Researcher: The binder covers a face of bovine lymphotoxin-alpha made mostly of strands, with aromatic and aliphatic side chains alongside several basic ones.

The target is: LRGIGLTPSAAQPAHQQLPTPFTRGTLKPAAHLVGDPSTQDSLRWRANTDRAFLRHGFSLSNNSLLVPTSGLYFVYSQVVFSGRGCFPRATPTPLYLAHEVQLFSPQYPFHVPLLSAQKSVCPGPQGPWVRSVYQGAVFLLTRGDQLSTHTDGISHLLLSPSSVFFGAFAL

The starting design, a 68-residue minibinder, is: QALLTITEDDPPPDEPDGFDGMERVARIIQRQIEREEGDPERKRLLLRILERVLEMIAEIEAEMAEEQ

In silico complex, binder last:
């Protein structure tokens, strides 16, 4: 995607590859982010890989997507958690895992949850486990809104582009 | 505030390569459309979401083919 994506090469080619204009969809903002596997203590989103992109005005700053135009957006995220097992003496209480998509609007000075999901694993003996959470919804967003995520259970994330992603696109 | 909400747990396990996230989104939306019963506004919104996802996948695939 880096060599193909909407991030323009510094040099514009002589011929443009403009999207065809259907229903204005060719100008509609879109973003798809993947997790950074090089960070173990936080979930950092990135757009600079073949599996990710920012298009038509979306930008990524401070680990958040900045909404470039007002309108209806589909906002989504998936995470996958895994572990080696639950052992009665090592994990006597449930392990709580969570993933949340949050909104920060210039109109109010706090993050608002838009999508929130929780999983619990353990206690009880079990072998290797996997839990996935996909969430998506349509929201009316305003230019300048910021979308971000919060995750509990970072050390259990399976950080691959197919497992952990976060995005939004205008409809 | 949400006009439509979708959740999917457990796993569509066996994820394909490529634009796996966008392809997963497409499959999730397709399943939602197949399950939709009697809510034409929800179905219309799901179809619009799917149209956008497929358009983005096609654009990415076209760009990758051009790079070859």
């Amino acid at each position: 995607l880096r060599g193909i994506g909407l991030t323009p090469s510094a040099a514009q080619p002589a011929h443009q590859q403009l999207p065809t204009p259907f229903t204005r969809g060719t100008l509609k903002p879109a973003a798809h982010l993947v997790g950074d596997p090089s960070t173990q203590d936080s979930l950092r989103w990135r757009a600079n890989t073949d599996r990710a992109f920012l298009r038509h005005g979306f930008s990524l700053s401070n680990n958040s997507l900045l909404v470039p135009t007002s309108g209806l957006y589909f906002v989504y995220s998936q995470v996958v958690f895994s572990g080696r097992g639950c052992f009665p003496r090592a994990t006597p209480t449930p392990l709580y895992l969570a993933h949340e998509v949050q909104l920060f609007s210039p109109q109010y000075p706090f993050h608002v949850p838009l999508l929130s999901a929780q999983k619990s694993v353990c206690p009880g003996p079990q072998g290797p486990w996997v839990r996935s959470v996909y969430q998506g919804a349509v929201f009316l967003l305003t230019r300048g809104d910021q979308l971000s995520t919060h995750t509990d259970g970072i050390s259990h994330l399976l950080l691959s582009p197919s497992s952990v992603f976060f995005g939004a696109f205008a409809l | 505030q949400a006009l439509l909400t979708i959740t999917e747990d457990d796993p569509p396990p066996d994820e394909p390569d490529g634009f796996d996230g966008m392809e997963r989104v497409a499959r999730i939306i397709q399943r939602q459309i197949e399950r939709e019963e009697g809510d034409p506004e929800r179905k219309r919104l799901l179809l619009r979401i799917l149209e956008r996802v497929l358009e983005m996948i096609a654009e990415i695939e076209a760009e990758m083919a051009e790079e070859q």

How do they meet?

Modeller: A binder strand pairs with the target's backbone, and two helices lie across the sheet. All structures and binding changes here are computed, not measured.

Researcher: Which is predicted to bind more tightly, I49->E or the start?

Modeller: Neither; they look equivalent. In the second helix, isoleucine touches target F74, F169 and L171, while glutamate touches F74 and V138. Charge seems tolerated beside this nonpolar patch, though the strand pairing shifts. The start remains the working design.

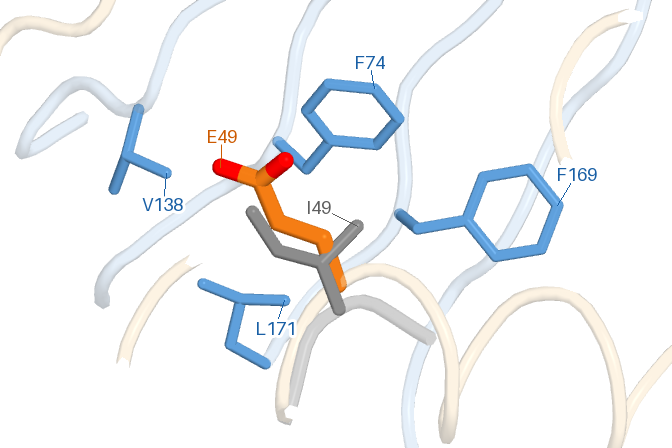
I49->E near target F74, V138, F169 and L171, with the old side chain gray, the new one orange and target residues blue. The close-ups each come from a single predicted structure, whose polar contacts are dashed; the text follows the consensus of the predictions, so the two can differ.

Researcher: Gain, loss or no change from M22->L?

Modeller: A predicted gain, and it joins the working design. Both side chains reach from the first helix to target H32 and F53. The less flexible leucine may settle against these rings more readily, although backbone hydrogen bonds also change elsewhere.

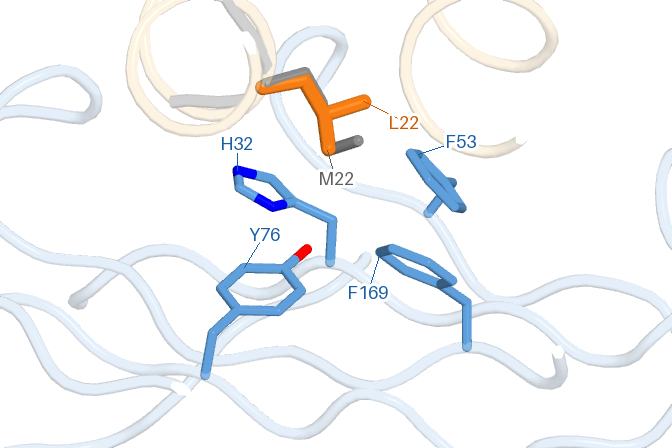
M22->L near target H32, F53, Y76 and F169.

Researcher: Does I60->Q hold the target more tightly?

Modeller: Seemingly not; its modelled grip stays similar, so isoleucine stays. This second-helix position trades contact with target F53 for a hydrogen bond to the backbone of target D50, perhaps an even exchange.

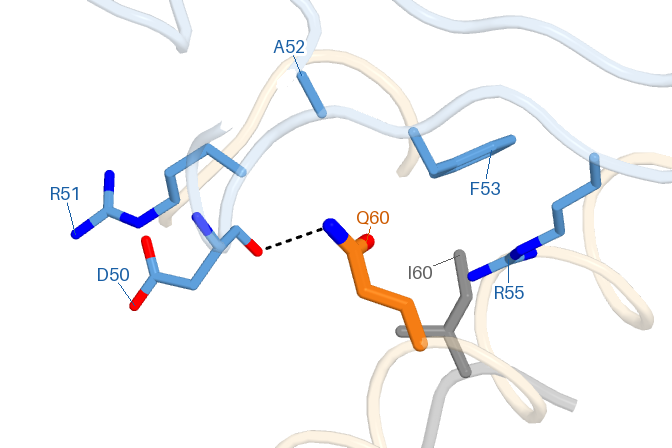
I60->Q near target D50, R51 and F53.

Researcher: What is the net effect of V25->T/M64->E?

Modeller: A net gain in predicted binding, and both are kept. In the first helix, valine rests against target Y76 and F165, whereas threonine meets target Y134 and hydrogen-bonds to it. In the second, a methionine that grazes target D50 becomes a glutamate salt-bridged to target R51, which binder E23 now pairs with too. Either substitution could be responsible.

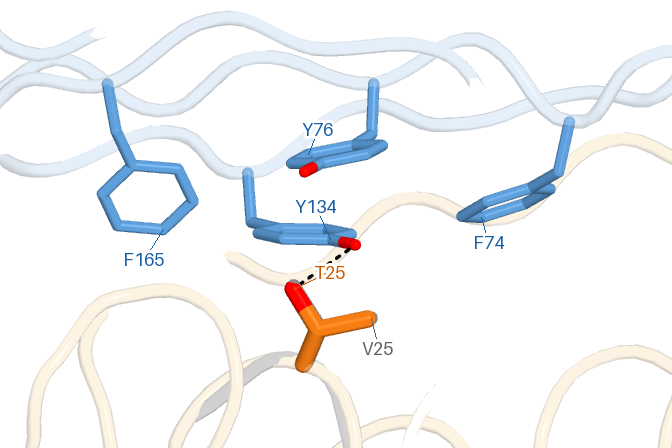
V25->T near target F74, Y76, Y134 and F165.

Researcher: Does I49->L strengthen or weaken the complex?

Modeller: Neither, by prediction, so it is set aside. Leucine retains target F74, F169 and L171 and adds V138, apparently covering this patch about as well as its isomer.

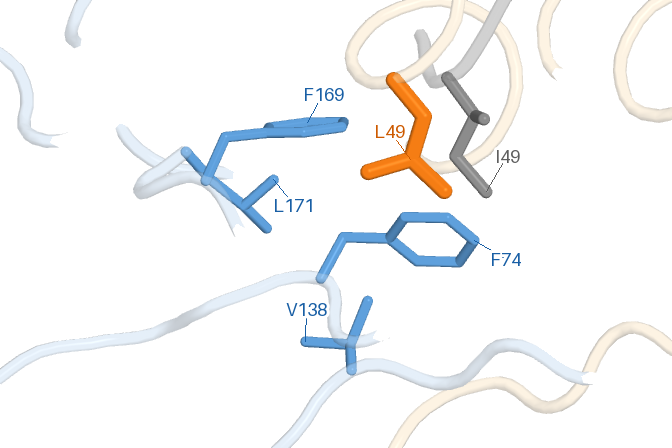
I49->L near target F74, V138, F169 and L171.

Researcher: Following I29->W/E59->Q, how does the binder compare with the working design?

Modeller: It is predicted to bind worse, and both are dropped. In the first helix, isoleucine hardly reaches target F74; tryptophan lies against it and hydrogen-bonds to target Y134, while binder I6 loses its own contact with that phenylalanine. In the second helix, glutamine reduces a salt bridge with target R55 to neutral contact and a hydrogen bond. Crowding, lost charge or both may be to blame.

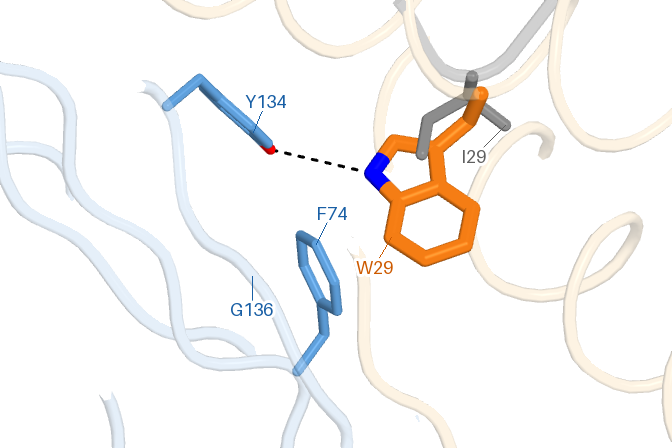
I29->W near target F74, Y134 and G136.

Researcher: Which binds more tightly, F19->L or the working design?

Modeller: F19->L, in the prediction, so it is carried forward. Either residue in this loop only brushes target S162, and binder D10 loses a hydrogen bond to target S132. The contacts don't explain the gain.

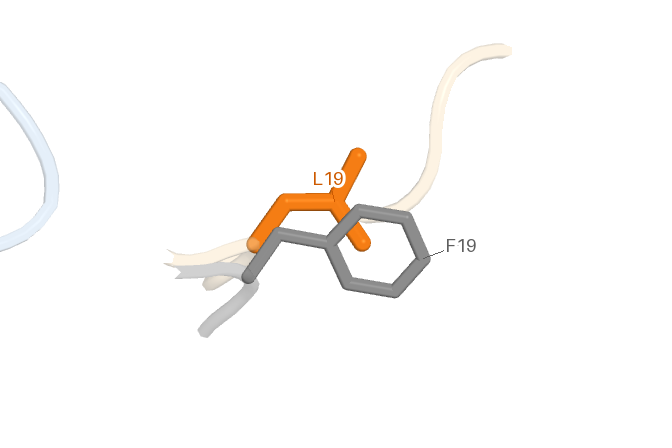
F19->L, with no target residue close enough to be drawn.

Researcher: Gain, loss or no change from E8->V?

Modeller: No predicted change, and glutamate stays. This strand position bonds to target Y134 backbone to backbone, which either residue can do.

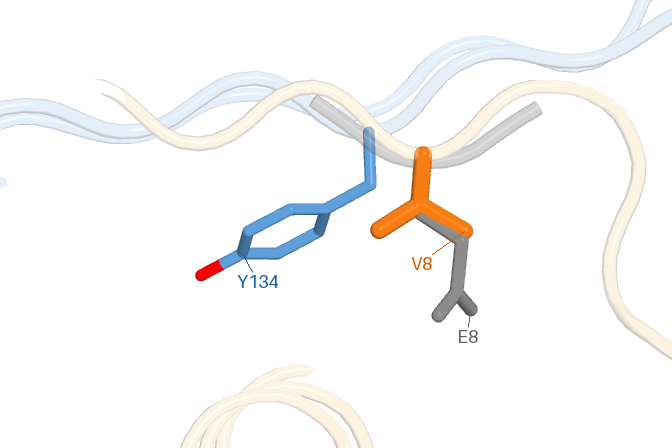
E8->V near target Y134.

Researcher: Does E61->D tighten the hold?

Modeller: Seemingly not; the computed grip is similar, and it isn't kept. Glutamate in the second helix scarcely meets target R51, while the shorter aspartate forms a salt bridge with it. That arginine already has acidic partners, so another may add little.

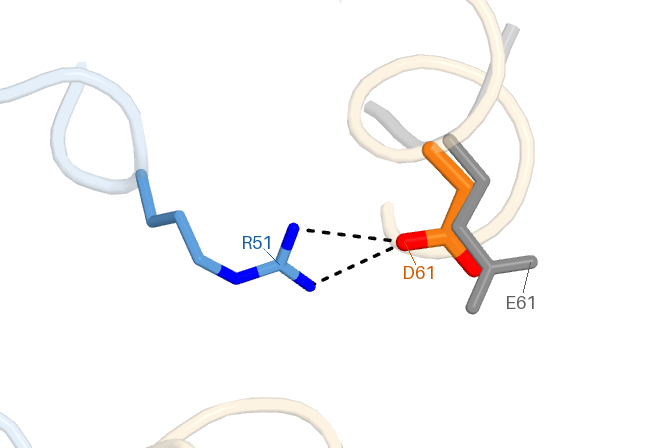
E61->D near target R51.

Researcher: What is the net effect of A2->Y?

Modeller: None is predicted, so alanine remains. Near the binder's N-terminus, tyrosine keeps the contact with target F139 and reaches target L114, hydrogen-bonding to its backbone. Extra contacts may count for little at a potentially mobile chain end.

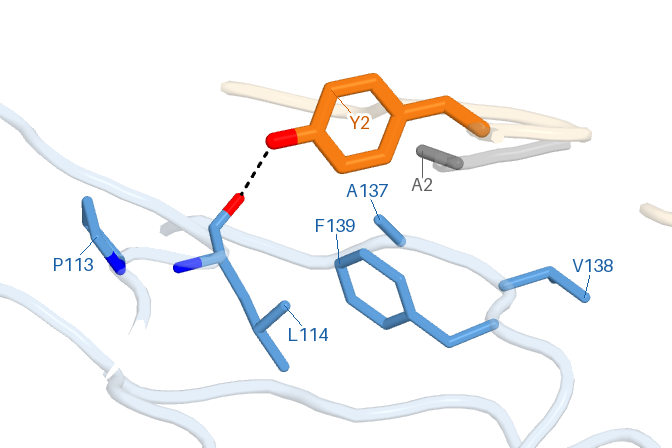
A2->Y near target L114 and F139.

Researcher: Does I49->F strengthen or weaken the complex?

Modeller: It weakens the modelled complex and is discarded. Phenylalanine keeps target F74 and L171 and adds V138, but loses F169. Binder L4 and R48 also lose packing. Since glutamate gives up target F169 without penalty, the likelier cause is a rigid ring too bulky for the site.

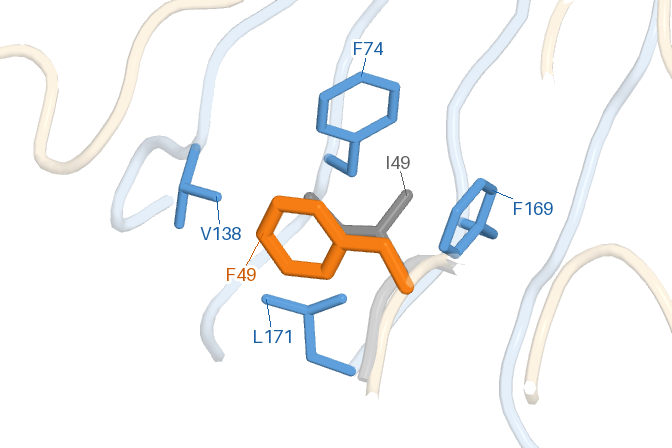
I49->F near target F74, V138, F169 and L171.

Researcher: Following R52->V, how does the binder compare?

Modeller: It is expected to bind comparably, and arginine stays. Valine preserves this second-helix contact with target F169 but loses the hydrogen bonds to the backbone of target K28 and A170. Those may be dispensable, or offset by new bonds from binder E55 and E66.

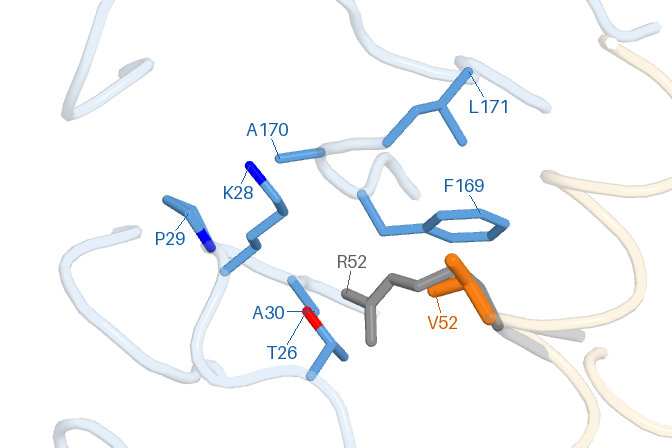
R52->V near target K28, F169 and A170.

Researcher: Which binds more tightly, T7->I/R52->W or the working design?

Modeller: Neither; their predictions look equivalent, so the pair is left out. Strand position 7 only skims the target around Y134 with either residue. Tryptophan exchanges arginine's hydrogen bonds for one to the backbone of target G25 and spreads over target G25, T26, A30 and F169. Binder I49 and M56 lose some packing, possibly cancelling any benefit.

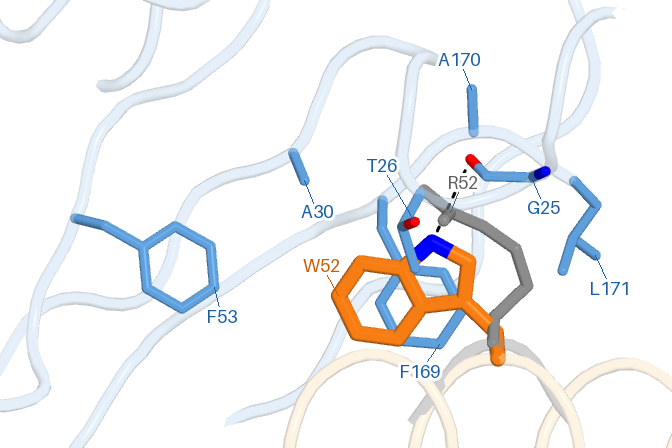
R52->W near target G25, T26, A30 and F169.

Researcher: Gain, loss or no change from L4->S/D9->H?

Modeller: No computed change, and neither strand substitution is kept. Serine loses leucine's packing and backbone pairing with target V138. Histidine replaces the salt bridge to target K119 with a hydrogen bond and touches target V133. Binder D10 takes over that salt bridge, which may compensate.

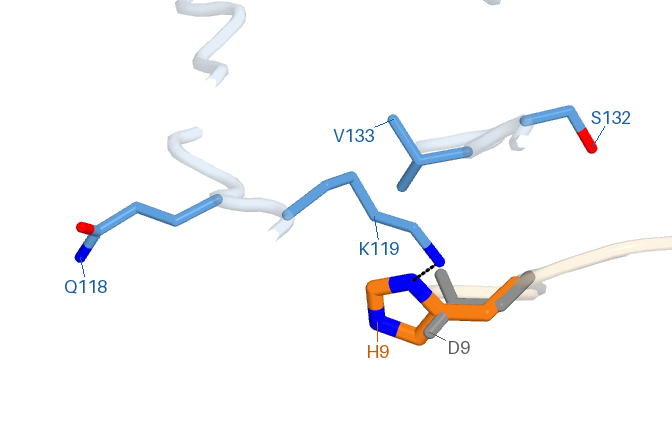
D9->H near target K119, S132 and V133.

Researcher: Does R52->I hold on more tightly?

Modeller: Seemingly not; the predicted grip stays similar, leaving the working design unchanged. Isoleucine lacks arginine's hydrogen bonds but sits against target F169 and L171, again suggesting that nonpolar contact can suffice here.

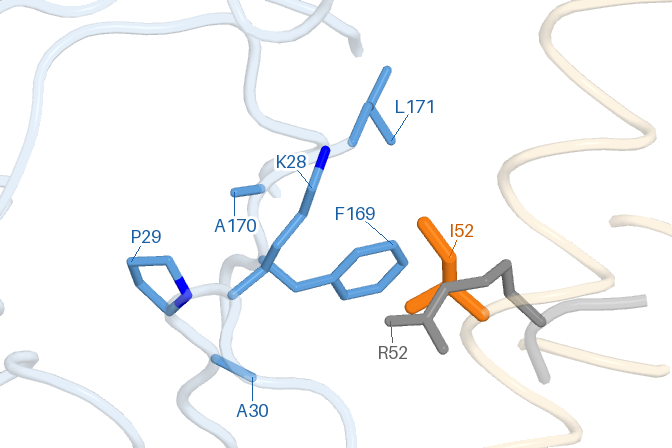
R52->I near target K28, F169, A170 and L171.

Researcher: Which design is best overall?

Modeller: The one carrying F19->L/M22->L/V25->T/M64->E. It is predicted to bind far better than the start, and its interface is modelled with confidence.

Its sequence is: QALLTITEDDPPPDEPDGLDGLERTARIIQRQIEREEGDPERKRLLLRILERVLEMIAEIEAEEAEEQ

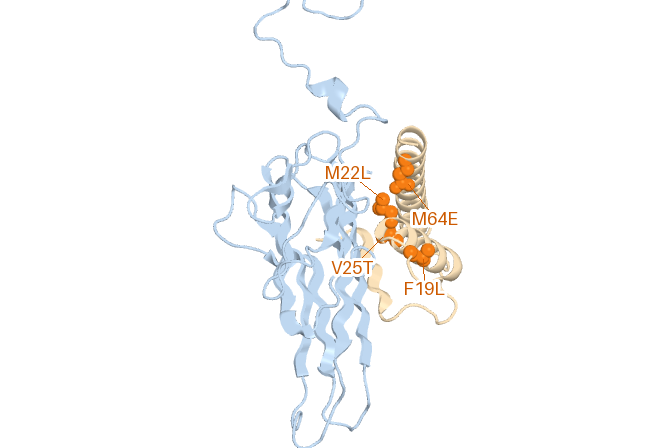
The final complex, with the target pale blue, the binder pale orange and side chains that differ from the start as orange spheres.

Researcher: What does this target want from a binder?

Modeller: The predictions favor a strand and adjoining loop that pair with the backbone of target S132, Y134, G136 and V138, with nonpolar binder L3 and I6 alongside. The helices should cover the aromatic surface: leucine at 22 against target H32 and F53, and binder I49, V53 and M56 around target F169. Position 52 accepts varied side chains, all of which keep touching that ring.

They also favor acids facing target R51, R55 and K119. Glutamate at 64 and a small hydrogen-bonding threonine at 25 help as a pair, and leucine is preferred to phenylalanine at 19 for unclear reasons.

What they disfavor is phenylalanine at 49, and tryptophan at 29 combined with a neutralized 59, so large rings near target F74 deserve caution. Added contacts alone, as at binder positions 2 and 61, need not improve predicted binding.